Mutating a minibinder against an acyl-ACP thioesterase hotdog domain protein

The target was an acyl-ACP thioesterase N-terminal hotdog domain-containing protein from Bacteroidota: MVCWKFIPVNFALMAHQFEHTITVLPEHLDNQNHVNNVIYLQFMQDIAIEHWNSVVPAAMEAEIVWVVKRHEVDYHAPALLGDELLVKTYTGALSTVAWDRHCEIIRLRDRKKIISSKSAWVCLDRKTGRPRRIDDAIKAVFD

The starting design was an 82-residue minibinder: SPEAALEKAFRRKGVELSPEQIREALRLLEAREGDAAILLKTSKDRAVIYKKRNGYFLAAKAKIDKNWKVLSNDSLSSVPAQ

Backbone model:
């Protein structure tokens, strides 16, 4: 027997971990027919922004923006045309000025690890562009 | 289609939901304006489907308290709206 019920949106999710899928397309490839190593940076940044946007309150979204300070990427295996990739991400270590974010990219067909990464993201005030402290309200967005 | 994408994502998570159950949940979510969330309970699992302006999100293995608050779930998955 299956039951369903509306629940309040603020009761709904523990959102520390996030994932989505990507299909490798021709425009992703380099001249060796592997996904270009620069394109993986786009995949990592896309999922990071999607994760934040999935849970951020509208008022906070209007006030702050994230920019990348650093990517550390391990390339374990190449992805190929038509591969279906599971991209997973979660937040890591937090300082007063930067928040680490981890990503993994896994090929679904054989569960081969393609990418693992750690990135440092800096919080900026959207209007001024100046760095902004990551306060308790910001820290709690992914709880 | 969001139905097909949700079915695929739930299968990846090991959650057994029929296409009819997914369609009904989507119908209910689409009837609401703005953000909405629906808890689905099966014999083995609890899952949440969450509608936001940029698409659907889902999680499985949800544990809930007596006030219907989700205490834990697996990774949040996004699904395209179209």
């Amino acid at each position: 027997m299956v039951c369903w019920k509306f629940i309040p949106v603020n009761f709904a999710l523990m959102a520390h971990q996030f994932e989505h899928t990507i299909t490798v397309l021709p425009e992703h490839l380099d001249n060796q027919n592997h996904v270009n190593n620069v394109i993986y940076l786009q995949f990592m940044q896309d999922i990071a922004i999607e994760h934040w946007n999935s849970v951020v309150p509208a008022a906070m979204e209007a006030e702050i923006v994230w920019v990348v300070k650093r990517h550390e990427v391990d390339y374990h295996a190449p992805a190929l045309l038509g591969d279906e990739l599971l991209v997973k991400t979660y937040t890591g270590a937090l300082s007063t000025v930067a928040w680490d974010r981890h990503c993994e990219i896994i090929r679904l067909r054989d569960r081969k690890k393609i990418i693992s990464s750690k990135s440092a993201w800096v919080c900026l005030d959207r209007k001024t562009g100046r760095p902004r402290r990551i306060d308790d309200a910001i820290k709690a967005v992914f709880d | 289609s969001p139905e097909a994408a949700l079915e695929k994502a739930f299968r990846r998570k090991g959650v057994e939901l029929s296409p009819e159950q997914i369609r009904e949940a989507l119908r209910l979510l689409e009837a609401r304006e703005g953000d909405a969330a629906i808890l689905l309970k099966t014999s083995k699992d609890r899952a949440v489907i969450y509608k936001k302006r940029n698409g659907y999100f889902l999680a499985a293995k949800a544990k809930i308290d007596k006030n219907w608050k989700v205490l834990s779930n697996d990774s949040l998955s996004s699904v395209p709206a179209q």

The binder began by pairing backbones with the target in two regions. Its first strand ran along the target's N-terminal loop, with its hydrophobic Trp4, Phe6 and Ile7, while its fifth strand lay against the target strand carrying Gln17, Phe18 and Glu19. All structures and binding effects here were computed, and none was measured. Each mutant was built on the best design so far, the incumbent, and compared with it.

The first mutant combined Ala36 to Gly with Trp68 to Leu, and computed binding went down. Ala36 had grazed the target's Phe6 and Val9, while Trp68 had rested against its Lys5. The mutant could not be placed reliably. A more flexible strand or the loss of the broad ring may have been responsible.

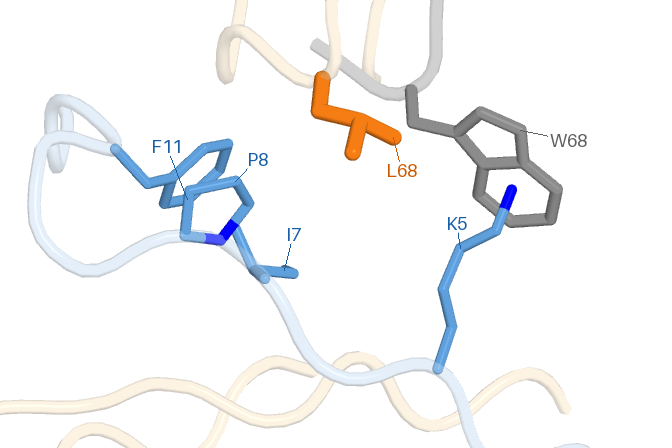
Trp68 to Leu, with the old side chain in gray, the new one in orange, and target Lys5, Ile7 and Phe11 in blue. Here and below, any dashes link polar atoms that lie close in one sampled model; the text follows the consensus of the predictions, so the two can differ.

Leu76 to Trp, in the fifth strand, gave a poorer predicted binder. The leucine had made backbone hydrogen bonds with target Gln17 and Glu19 while its side chain leaned on Phe18. No dependable pose emerged with tryptophan, whose bulk may not fit where the strands meet.

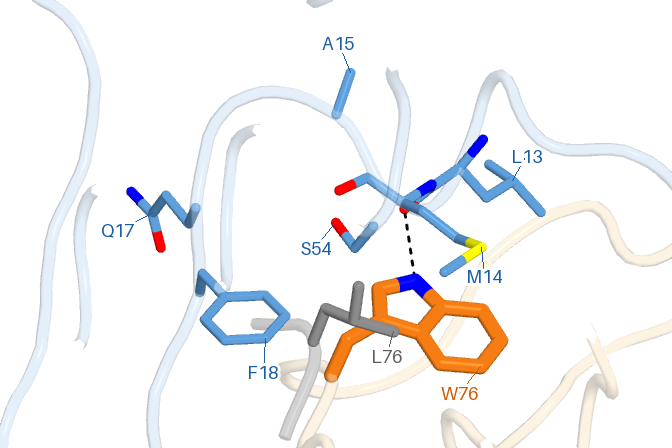
Leu76 to Trp among target Leu13, Ala15, Gln17 and Phe18.

With Lys41 to Met and Leu76 to Ser, computed binding fell sharply. Lys41, in the first strand, had paired with the backbone of target Cys3, so both paired regions were altered, and the mutant's position was uncertain. Small, polar serine would cover target Phe18 poorly, though the methionine may also have contributed.

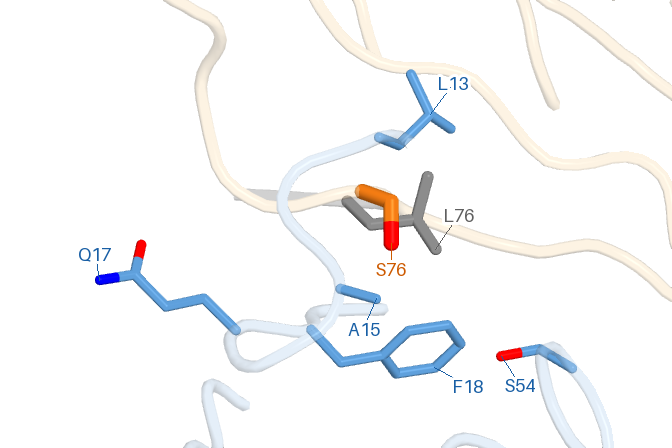
Leu76 to Ser near target Ala15, Gln17 and Phe18.

Leu39 to Tyr together with Ser77 to Thr raised computed binding, and this mutant became the incumbent. Tyr39 kept the leucine's backbone bond to target Lys5 and its contact with Ile7. Thr77 still hydrogen-bonded to target Glu19 and now packed against it too, plausibly through its added methyl group. Elsewhere, binder Asp35 met target Val9 and binder Leu76 reached target Ala15. Neither mutation could be credited alone.

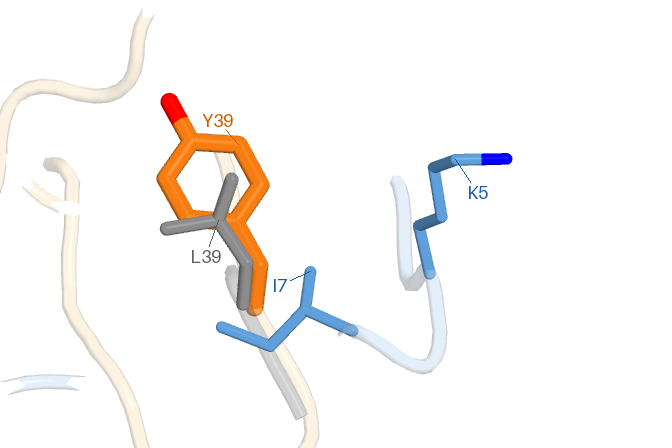
Leu39 to Tyr beside target Lys5 and Ile7.

The Leu76 to Phe mutant was predicted to bind much more weakly. Leucine had been sitting against target Ala15 and Phe18, and with phenylalanine the complex had no convincing arrangement. Both side chains are hydrophobic, which suggests that size and shape mattered here.

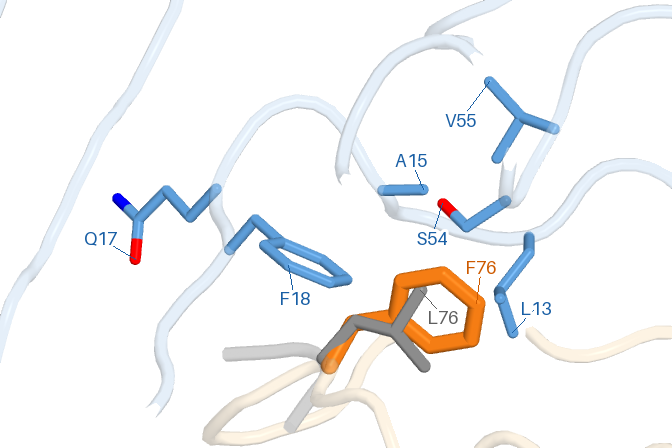
Leu76 to Phe with target Ala15, Phe18, Ser54 and Val55.

Leu76 to Tyr lowered computed binding. The ring touched target Ala15, Phe18 and Ser54, but the backbone bond to Gln17 disappeared. Binder Ser75 also let go of Gln17, and binder Lys8 lost its salt bridge to target Glu84. The larger side chain appeared to fit at the expense of strand pairing.

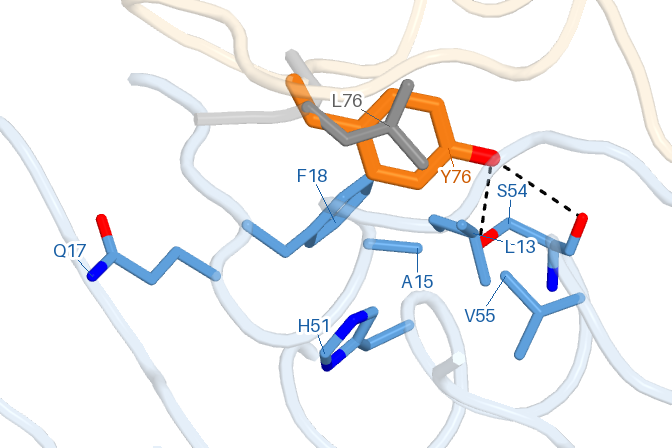
Leu76 to Tyr among target Ala15, Gln17, Phe18 and Ser54.

In the first strand, Tyr39 to Val was expected to hurt. Valine preserved the contacts with target Lys5 and Ile7, yet binder Asp35 and Ala37 came away from target Val9, and binder Val48 from target Ile7. A short side chain may have supported the surrounding packing less well.

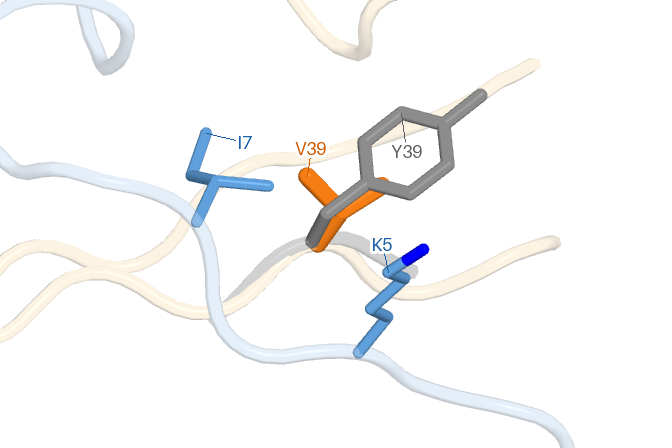
Tyr39 to Val next to target Lys5 and Ile7.

A mutant carrying Ala37 to Leu, Ala59 to Gly and Asn73 to Phe was a poorer predicted binder. Leu37 held on to target Ile7 but lost Val9, while Phe73, in the fourth strand, gained target Met14 and Ala15. Position 59 had no lasting target contact either way, though glycine may have loosened the third strand. The separate effects could not be untangled.

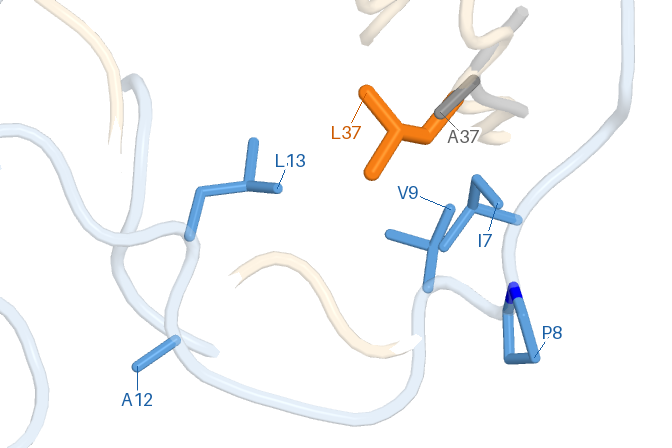
Ala37 to Leu near target Ile7, Val9 and Ala12.

Computed binding went up with Tyr39 to Leu, Arg46 to Gln and Trp68 to Phe, and all three joined Thr77 in a new incumbent. The restored Leu39 made the same contacts as tyrosine, position 46 stayed off the target, and Phe68 gave up the tryptophan's packing against target Lys5 and Ile7. Those changes do not explain the gain. It may have arisen nearby, where binder Leu17 and Gln21 engaged target Trp4 and binder Ile38 met target Phe6.

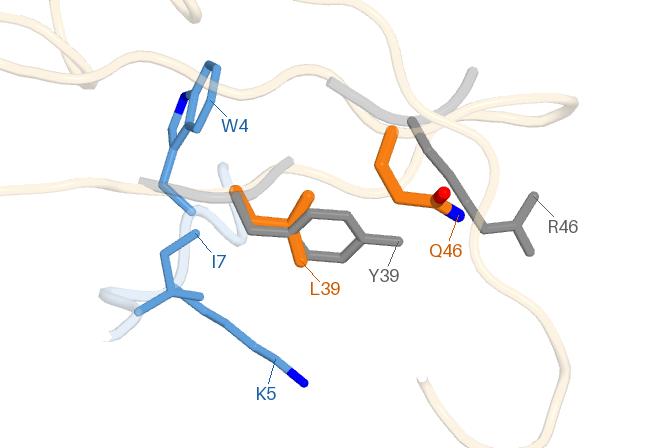
Tyr39 to Leu and Arg46 to Gln, with target Trp4, Lys5 and Ile7.

Leu58 to Tyr, in the third strand, sent computed binding far down. The leucine had nestled against target Phe18 and Ser54, and the mutant had no reliable pose. A longer, rigid ring tipped with a hydroxyl probably crowded this spot.

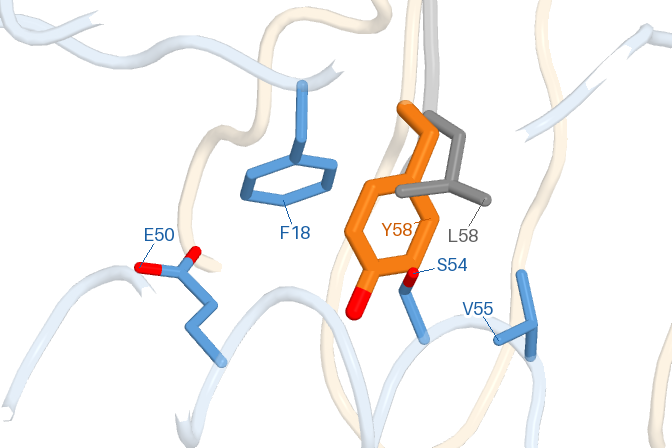
Leu58 to Tyr beside target Phe18, Glu50 and Ser54.

Arg53 to Pro weakened predicted binding. Neither residue held a steady target contact in this background, but binder Leu40 lost target Cys3, binder Ala47 lost target Trp4, and other contacts came and went. Proline restricts the backbone and lacks an amide hydrogen, so it may have acted by distorting the second strand.

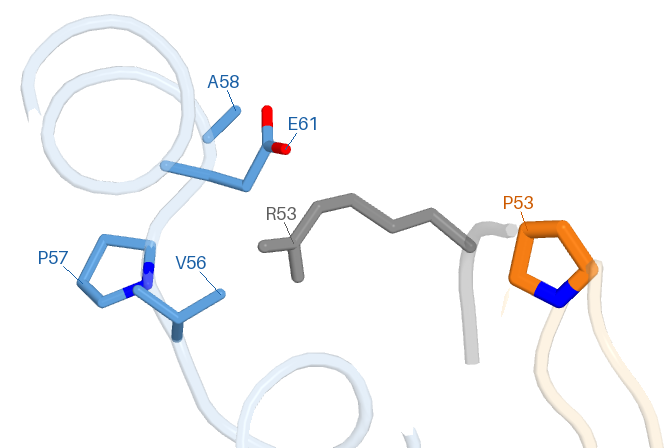
Arg53 to Pro near target Val56, Pro57 and Glu61.

Lys51 to Gln, also in the second strand, produced a far better predicted binder, which took over as incumbent. The lysine had made no steady contact, and glutamine only brushed target Ala12 and Leu13. Elsewhere, binder Phe10 and Val48 closed on target Trp4 and binder Ile49 met target Leu13, while salt bridges to target Glu19 and Glu84 were lost. Removing a charge beside a hydrophobic stretch may have let the target's loop settle more snugly.

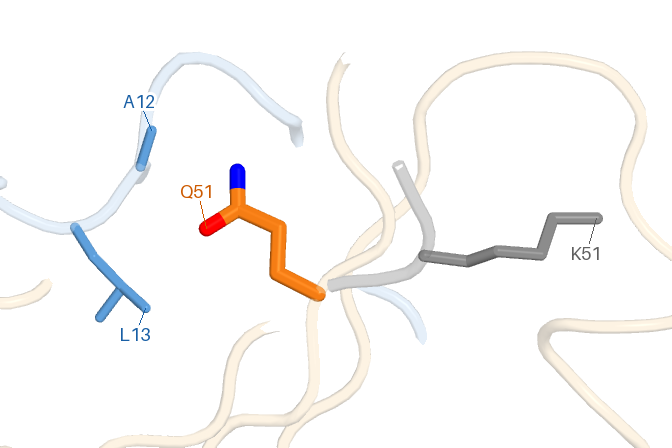
Lys51 to Gln beside target Ala12 and Leu13, with the old binder laid onto the new pose.

Ala36 to Leu was expected to hurt badly. Both side chains merely skimmed the target's loop, so direct contacts explained little. However, target Trp4 lost its packing with binder Phe10 and its backbone hydrogen bond with binder Gln21. Extra bulk in the first strand may have shifted the loop.

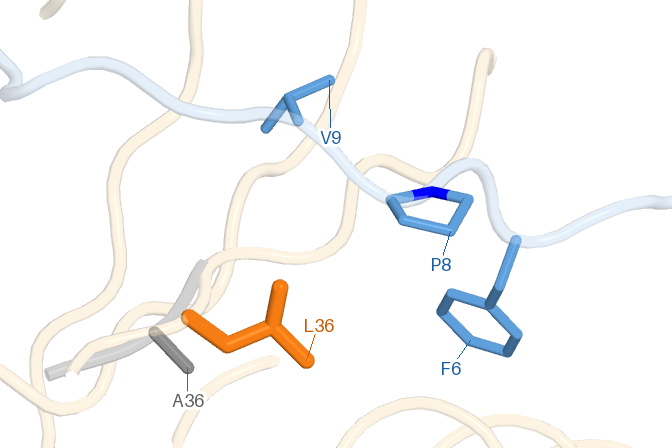
Ala36 to Leu near target Phe6, Pro8 and Val9.

Combining Arg32 to Trp, Gln51 to Phe and Thr77 to His caused a large drop in computed binding. Locally, Trp32 stayed on target Phe6, Phe51 packed against target Val9 and Leu13, and His77 kept target Glu19 while adding His20. But target Trp4 lost its bond with binder Gln21 and its contact with binder Val48, which may have outweighed the additions.

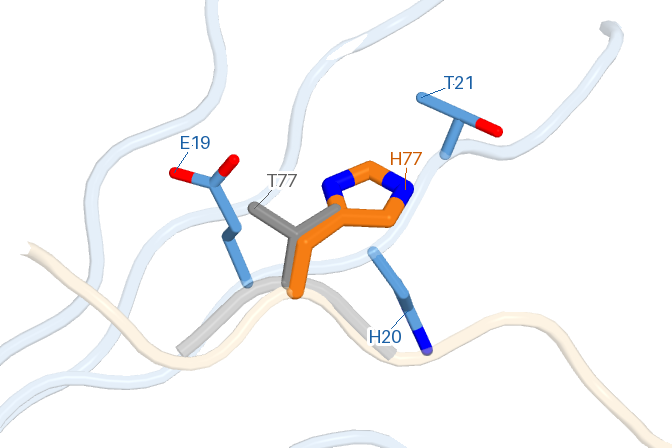
Thr77 to His alongside target Glu19, His20 and Thr21.

Leu39 to Trp with Asn54 to Tyr made a much poorer predicted binder. Trp39 kept the leucine's contacts and added packing against target Lys5, but binder Phe10, Leu17 and Gln21 lost interactions with target Trp4. Asn54, in a binder loop, had hydrogen-bonded to the backbone of target Asn53, Ser54 and Val56, a job suited to its compact amide. Tyrosine traded those bonds for packing against target Asn53 and a bond to Glu61. Either disturbance could have been costly.

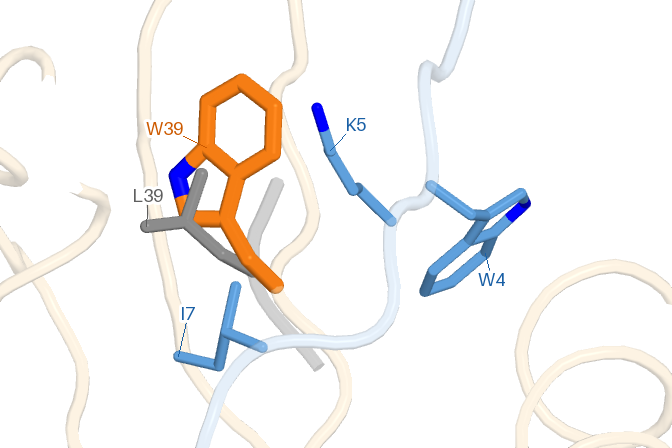
Leu39 to Trp with target Trp4, Lys5 and Ile7.

Leu29 to Val left computed binding about the same, and the incumbent stayed. This second-helix leucine had only grazed target Phe6, so there was probably little to lose when valine fell short of it. Binder Ser75 also shed hydrogen bonds to the target strand, with no clear net cost.

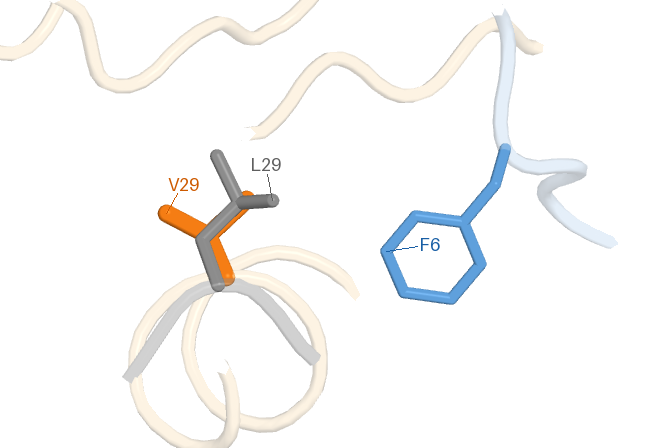
Leu29 to Val near target Phe6.

With Val48 to Glu and Leu58 to Ala, the design was predicted to bind far more weakly. Val48 had packed against target Trp4 and Leu58 against target Phe18, and no trustworthy pose remained. Burying a carboxylate is expensive and trimming a leucine can leave a cavity, so either or both could account for the result.

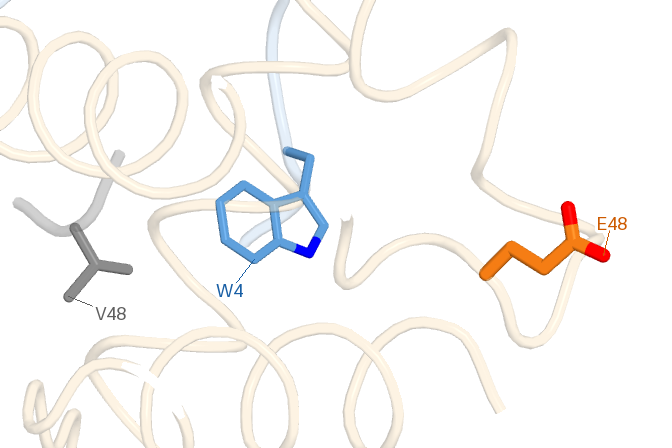
Val48 to Glu beside target Trp4, with the mutant laid onto the earlier design's pose.

Ala25 to Leu plus Ser75 to Ala drove computed binding steeply down. Ala25, in the second helix, had touched target Trp4, whereas leucine contacted Phe6, and Trp4 lost binder Phe10 and its bond with binder Gln21. Ala75 lay against target Gln17, Phe18 and Glu19 without the serine's hydrogen bonds. Since those bonds had also vanished in the neutral Leu29 to Val mutant, crowding near Trp4 is a plausible cause, though it was not isolated.

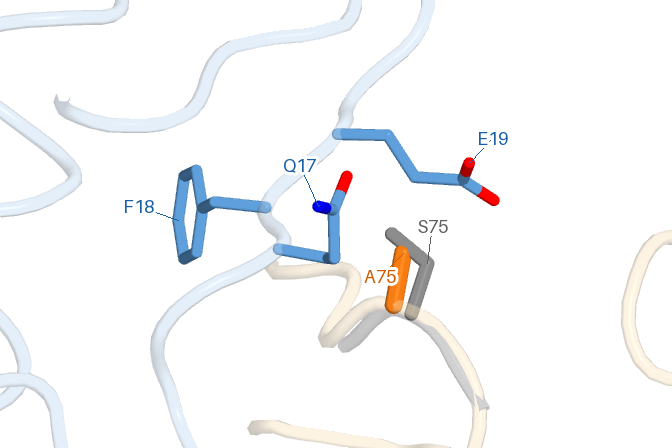
Ser75 to Ala along target Gln17, Phe18 and Glu19.

The best design overall carried Arg46 to Gln, Lys51 to Gln, Trp68 to Phe and Ser77 to Thr, and was predicted to bind far more tightly than the start: SPEAALEKAFRRKGVELSPEQIREALRLLEAREGDAAILLKTSKDQAVIYQKRNGYFLAAKAKIDKNFKVLSNDSLTSVPAQ

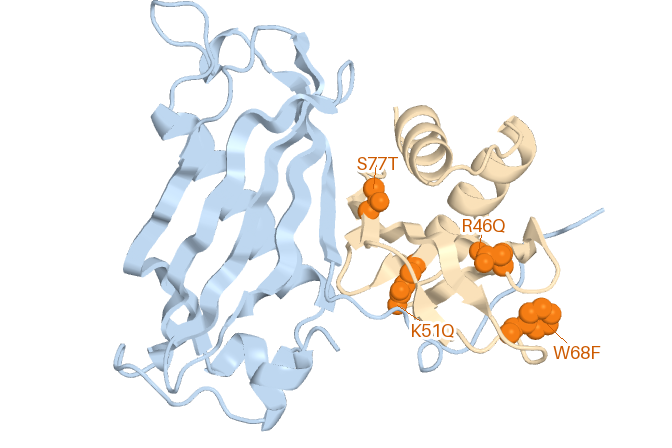
The final complex, with the target in pale blue, the binder in pale orange, and side chains that differ from the start as orange spheres.

The predictions favored a binder that surrounds target Trp4 with mostly hydrophobic side chains, including Phe10, Leu17, Ala25, Leu28, Ile38, Leu40, Val48 and Tyr50, with a hydrogen bond from Gln21. Along the binder's first strand, where positions 37 and 39 paired with the target's backbone, they favored a small alanine at 36 and accepted leucine or tyrosine at 39, while valine did less well than tyrosine. At binder position 51, neutral glutamine was strongly preferred to lysine. Salt bridges from the first helix appeared dispensable.

Around target Phe18, the predictions favored leucine at binder positions 58 and 76, where every aromatic replacement tried lowered computed binding. The best design also kept its fifth strand paired with the target and used compact polar side chains at Asn54, Thr77 and Ser78 for hydrogen bonds. On this computed evidence, the things to avoid are rings at 58 and 76, proline at 53, and added bulk that picks up local contacts while loosening the hold on target Trp4.